# A helical minibinder and its interface with an HPF/RaiA protein

The starting design is a 74-residue minibinder that rests its second and third helices against an HPF/RaiA family ribosome-associated protein from Bacteroidota. All structures and binding effects here are computed, not measured.

Target: MKIQFNTDNNIKGSEKFREPLITMLSEELSRFSDKISRLEVFLTDETGKKNGQMDKRCVLEARIAGRQPVAVKSKADTIHKAVDVAVDKLKNSLTTKLDRRKNHVKKSES

Starting binder: SIAFYLFKLIDEFAELAKNQGKSRFVKILRYFREKLAEKYGGNFSKEDVVSFAKAMGGFSEEEVEKILKKIESQ

Folding the sequences together gives this model.
């Protein structure tokens, strides 16, 4: 699994913790590593757009060979929370898609 | 040394995160500490670590100040 970190500006120290974040994500998603060809990570600080609440955003986009990408988004007051929520959403979505992929000989009915 | 100070600071934040059940943040802090050890903190300042902890962990100003005072008293 290849992890591509796309950091926007205004997240102080984000470059310095990029590798720790990549390492954590790799471990959290390790059971899907054979399925995910690429994971794109977008962290954004939307400071100044509103009253400054819930101004951290995390987008995780997992590219799965032969399937549509899975993308999830979260917003929170802290980067940790935004990442935490996004990781949970992604794991849930991947679990669901893998269950349906596992049963692909049974066509989905209308 | 500055590296020693930053290690203790990160370790204190990691312990606080652990006590608050922030398991993924604990992992991030541990990996961050490993990176710091490799570079002796040359690219990291006290302010960088504190800003990182506030932004990432959502620690209160009081929690951060308590940790800073604890580390600086050593």
């Amino acid at each position: 699994m290849k992890i591509q970190f796309n950091t926007d500006n205004n997240i102080k120290g984000s470059e310095k913790f990029r590798e720790p974040l990549i390492t954590m994500l790799s471990e959290e998603l390790s059971r899907f590593s054979d399925k995910i060809s690429r994971l794109e990570v977008f962290l954004t600080d939307e400071t100044g757009k509103k009253n400054g609440q819930m101004d951290k955003r995390c987008v995780l986009e997992a590219r799965i060979a032969g399937r549509q990408p899975v993308a999830v988004k979260s917003k929170a007051d802290t980067i940790h929370k935004a990442v935490d929520v996004a990781v949970d959403k992604l794991k849930n979505s991947l679990t669901t898609k893998l269950d349906r992929r596992k049963n692909h000989v049974k066509k989905s009915e209308s | 040394s500055i590296a020693f100070y930053l290690f203790k600071l990160i370790d204190e934040f990691a312990e606080l995160a652990k006590n608050q059940g922030k398991s993924r943040f604990v992992k991030i802090l541990r990996y961050f500490r490993e990176k710091l050890a490799e570079k002796y903190g040359g690219n990291f300042s006290k302010e960088d670590v504190v800003s990182f902890a506030k932004a990432m962990g959502g620690f209160s100003e009081e929690e951060v100040e308590k940790i800073l005072k604890k580390i600086e008293s050593q």

On binder helix 2, R24 and K27 face an acidic patch formed by target E28, D84 and D88, while binder I28, Y31 and F32 cover target P20 and M24. Helix 3 lies against target K16, F17, I79 and H80. Each trial alters the parent, meaning the best design so far, and its substitutions carry forward only if it ranks higher.

## The nonpolar surface and the acidic patch

Problem: What do I2P and A55L do to the starting binder?

Solution: They are predicted to improve binding and carry forward. Binder A55 makes a backbone hydrogen bond to target I79, whereas leucine packs against target I11, F17 and I79. Position 2 has no lasting target contact either way, so added nonpolar packing is a plausible cause, though neither substitution is tested alone.

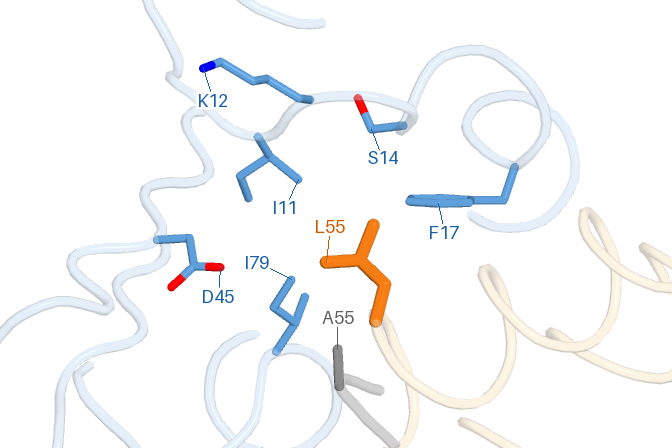
A55L near target I11, F17 and I79, with the old side chain gray, the new one orange and target residues blue. In every panel, a dashed line is a polar contact in that particular model; only those that persist from model to model count as bonds in the text.

Problem: How does the binder fare with R24G and M56A?

Solution: It ranks far lower, with no reliable bound arrangement. In the parent, R24 forms salt bridges with target E28, D84 and D88, and M56 rests on target F17 and I79. Glycine cannot pair with acids and alanine has little reach, so either could be responsible.

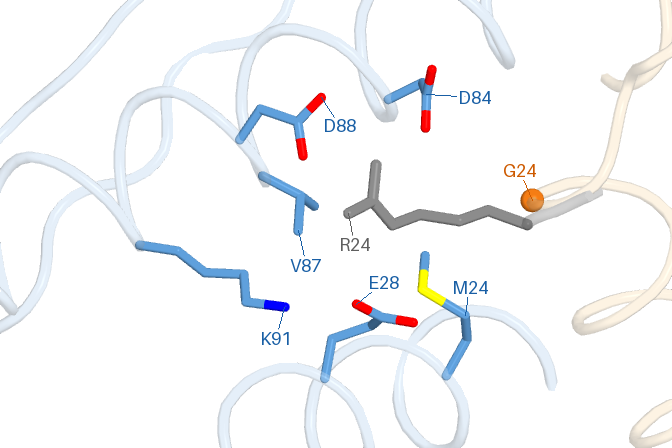
R24G laid onto the parent's pose, near target E28, D84 and D88.

Problem: What if R24G comes with F52L instead?

Solution: The predicted loss is again large, and the binder's placement is uncertain. Besides the arginine, it gives up an aromatic ring that lies against target F17. The shared R24G suggests that the salt bridges matter, without isolating them.

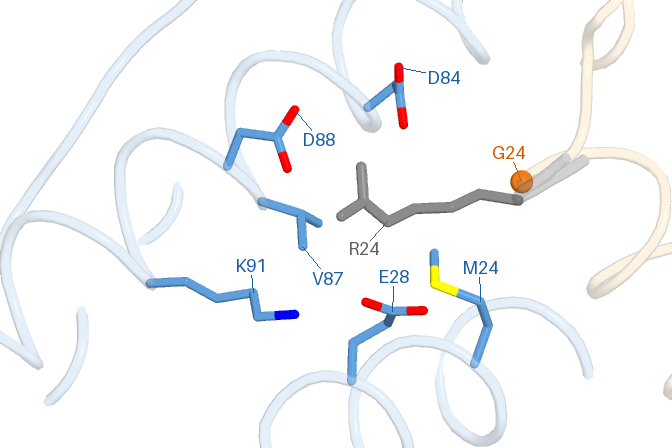
R24G overlaid on the parent's pose, beside target M24, E28, D84 and D88.

## Around target P20 and H80

Problem: Do F32L and G57Q help or hurt?

Solution: They are predicted to impair binding. Leucine keeps binder position 32 against target P20, and glutamine turns a glancing contact with target H80 into a fuller one. These contacts do not explain the loss.

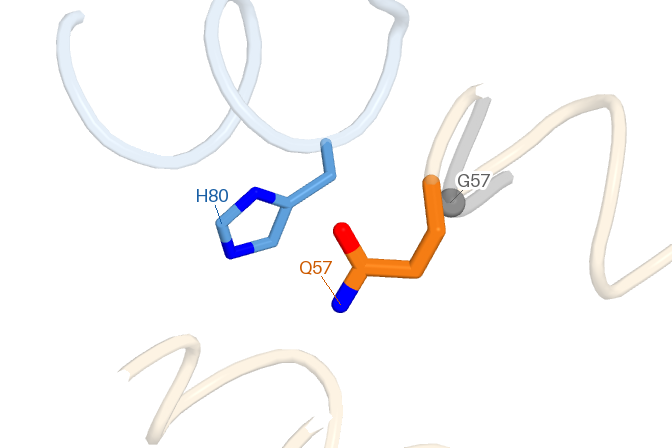
G57Q beside target H80.

Problem: Where do I28M and F52V leave the design?

Solution: It ranks lower. Binder I28 touches target P20, L21 and M24, but methionine loses M24. Valine still meets target F17, presumably with less surface than phenylalanine. A salt bridge from binder K27 to target E27 also disappears.

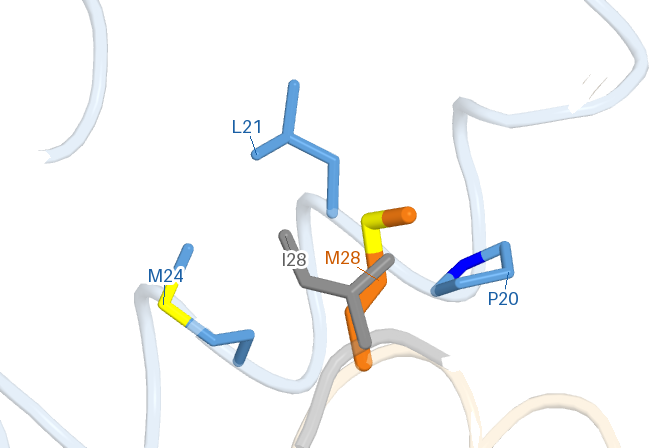
I28M among target P20, L21 and M24.

Problem: What is the effect of F25A with D48E?

Solution: This is a better predicted binder and becomes the parent. Alanine only grazes target H80, where phenylalanine packed. Glutamate keeps the salt bridge to target K16 and reaches target F17. Binder F52 gains target P20, while binder M56 loses its contact with target I79 and its backbone bond to H80. This mixed exchange offers no clear cause.

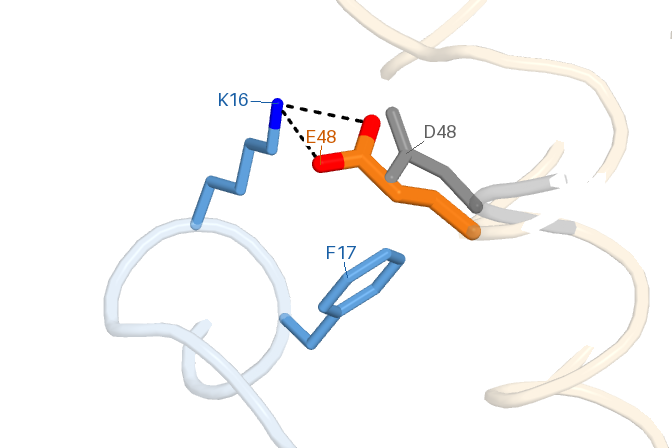
D48E beside target K16 and F17.

## Along binder helices 2 and 3

Problem: How do L55V and M56L compare with this parent?

Solution: They bring a predicted loss. Binder position 55 stays on target I79, while position 56 moves from target L21 to F17. Binder F32, F44 and E48 all lose contact with that ring, suggesting that even swaps between nonpolar residues can unsettle neighbouring packing.

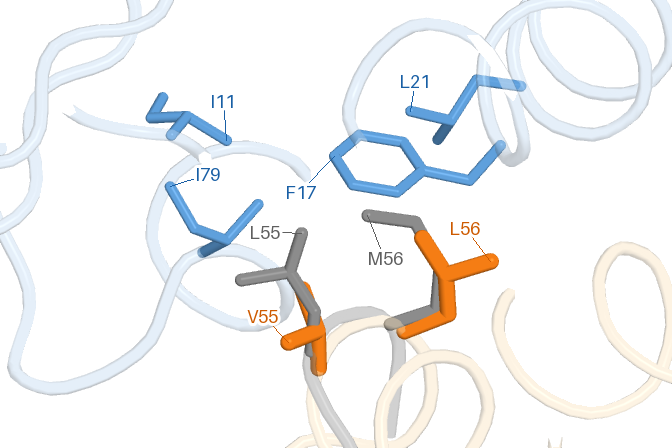
L55V and M56L near target F17, L21 and I79.

Problem: What happens with K27S and E48Y?

Solution: The variant ranks far lower and cannot be placed with confidence. The parent's K27 pairs with target E27 and E28, and its E48 with target K16. Both replacements are neutral, so lost charge pairing is a likely explanation.

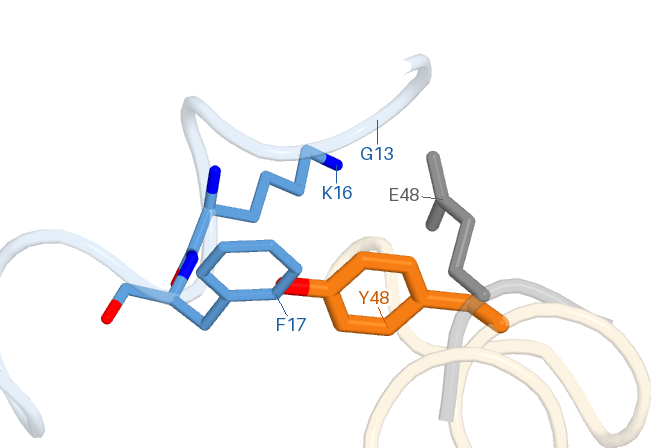
E48Y near target G13, K16 and F17.

Problem: What do K22Y, Y31Q and F32Y do together?

Solution: They make a much poorer predicted binder, and the pose shifts. Binder position 22 leaves target H80 for K81, D84 and V85. Binder Q31 only brushes target P20, T23 and M24, which tyrosine covered, while binder Y32 adds a hydrogen bond to the backbone of target F17. The new contacts apparently cannot make up for the disturbed packing.

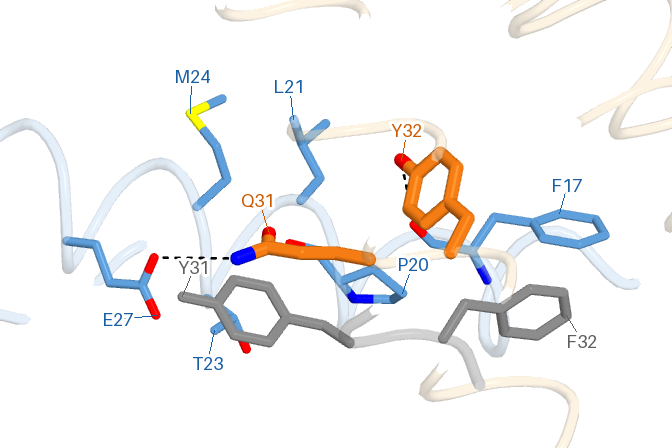
Y31Q and F32Y near target F17, P20, T23 and M24.

Problem: How does the parent respond to K35F and E48D?

Solution: The result is a predicted gain, and both are kept. Binder position 35 trades a salt bridge with target E19 for packing across target F17, E19 and P20. Binder L36 and Y40 also reach F17, although binder N43 and F44 lose contacts. Aspartate preserves the salt bridge to target K16, so broader nonpolar coverage may explain the pair's gain.

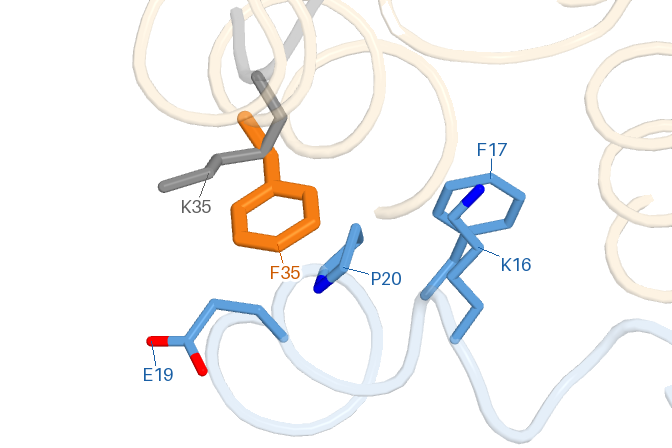
K35F beside target F17, E19 and P20.

## The target loop at I11 and K12

Problem: What comes of S51W with L55A?

Solution: Predicted binding is about the same, and the parent stays. Serine has no lasting target contact, whereas tryptophan reaches target I11, K12 and F17. Alanine gives up target I11 and S14, keeps I79 and gains a backbone hydrogen bond with H80. Binder F35, L36 and Y40 leave target F17, so gains and losses may cancel.

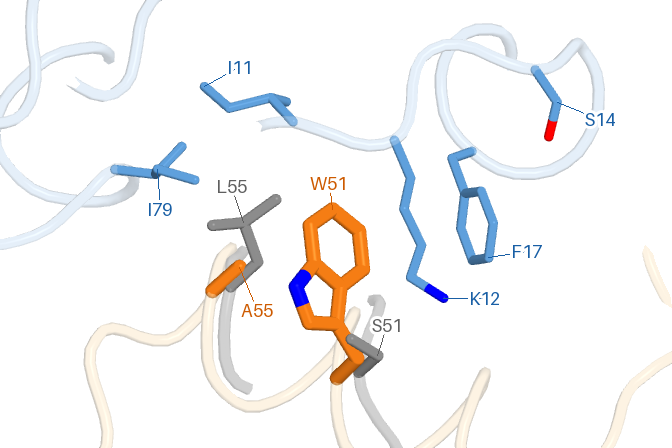
S51W and L55A near target I11, K12, F17 and I79.

Problem: And if I28A accompanies S51W and L55A?

Solution: The design ranks higher, and all three carry forward. Binder W51 and A55 make the same contacts as in the previous trial, so the comparison singles out I28A in this setting. Alanine touches target M24, as isoleucine does, while binder F35 gains target E15 and K16, and binder Y40 hydrogen-bonds to E15. The smaller side chain may let helix 2 settle more favorably.

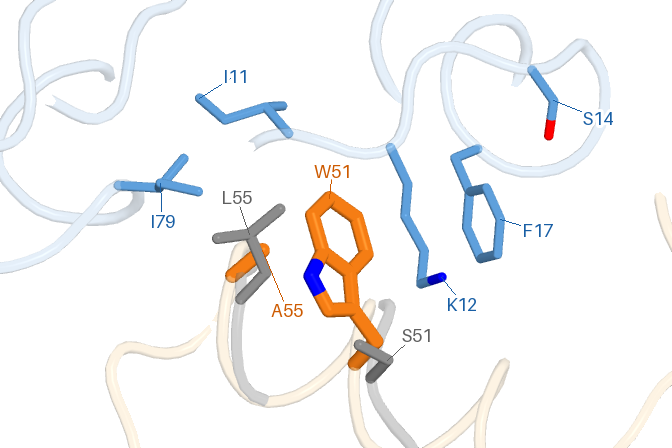
S51W and L55A beside target I11, K12, S14, F17 and I79.

## Charged contacts and their nonpolar neighbours

Problem: What do K27E, D48Q and W51S change?

Solution: They are predicted to impair binding severely, leaving no dependable pose. Binder position 27 now brings a negative charge toward target E28, position 48 loses the charge that paired with target K16, and serine cannot span target I11, K12 and F17. Any of these could contribute.

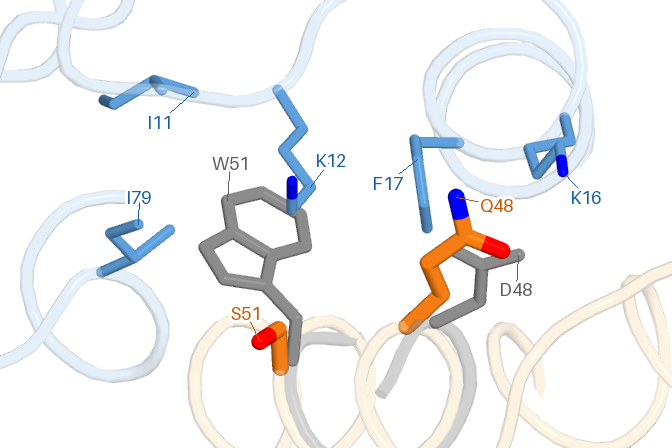
W51S and D48Q laid onto the parent's pose, near target I11, K12, K16 and F17.

Problem: How does R24H with W51Q rank?

Solution: Far lower, and its bound position is unclear. Histidine is shorter than arginine and mostly neutral, so it probably cannot bridge target E28, D84 and D88. Glutamine also lacks the broad ring that tryptophan lays against the target loop.

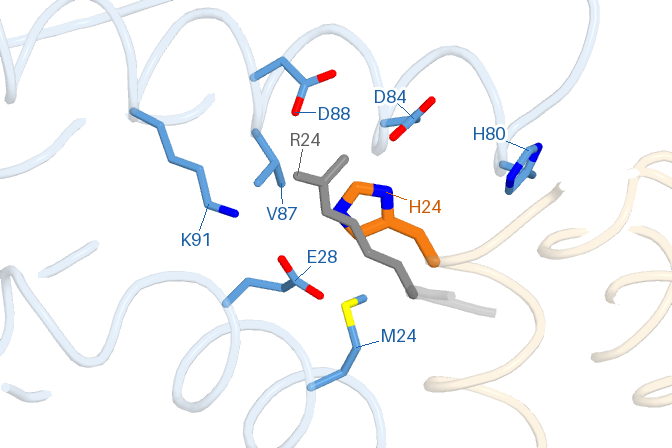
R24H near target E28, D84 and D88.

Problem: What follows from W51N and M56Q?

Solution: A large predicted loss. Like methionine, binder Q56 touches target L21 and keeps a backbone hydrogen bond to H80, but binder N51 loses target I11, K12 and F17. Binder F35 and Y40 lose contacts too. The missing tryptophan seems the likelier cause, though a polar residue at 56 may add a cost.

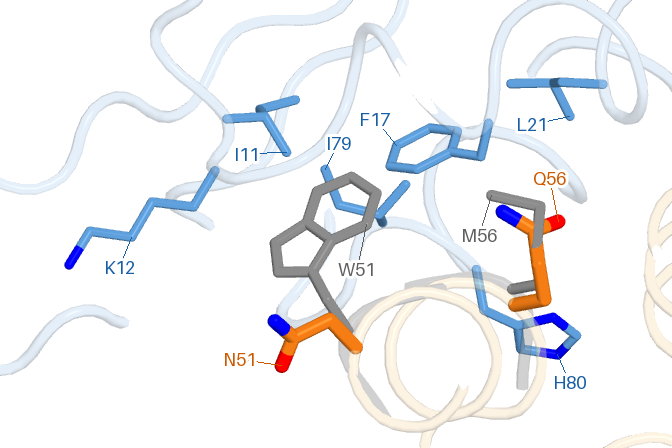
W51N and M56Q near target I11, K12, F17, L21 and H80.

Problem: How do K27G and F44Y fare?

Solution: The variant is a much poorer predicted binder, with no trustworthy pose. Binder F44 only skims target K16, whereas binder K27 forms a salt bridge with target E28. Glycine removes that charge and may loosen the helix, although an effect of tyrosine cannot be excluded.

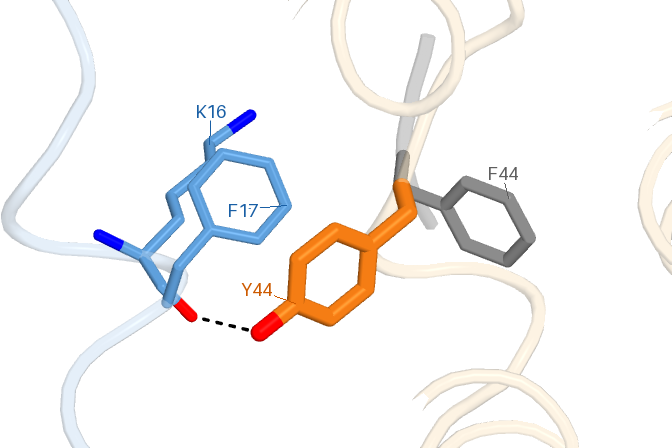
F44Y near target K16 and F17.

## The whole interface

The best design comes from the trial combining I28A, S51W and L55A. It ranks far above the start and has a confidently predicted interface. Its net substitutions are I2P, F25A, I28A, K35F and S51W, since positions 48 and 55 return to their starting residues.

Final binder: SPAFYLFKLIDEFAELAKNQGKSRAVKALRYFREFLAEKYGGNFSKEDVVWFAKAMGGFSEEEVEKILKKIESQ

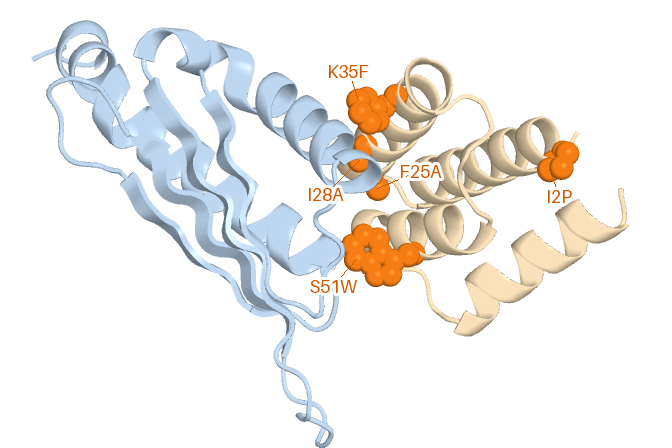
The final complex, with the target pale blue, the binder pale orange and side chains that differ from the start as orange spheres.

The predictions favor complementary charges around a nonpolar centre. That means arginine at binder position 24 for target E28, D84 and D88, lysine at 27 for target E28, and either acidic residue at 48 for target K16. Between them, aromatic side chains at binder positions 31, 32, 35, 51 and 52 cover the target from the I11 loop through F17 and P20 to M24. Alanine suits position 28 and, alongside W51, position 55, while binder M56 meets target L21 and H80.

The predictions argue against removing or reversing those charges, putting glycine at binder position 24 or 27, or replacing the rings at 31 and 51 with smaller polar groups. Each of these cautions rests on substitutions made in combination.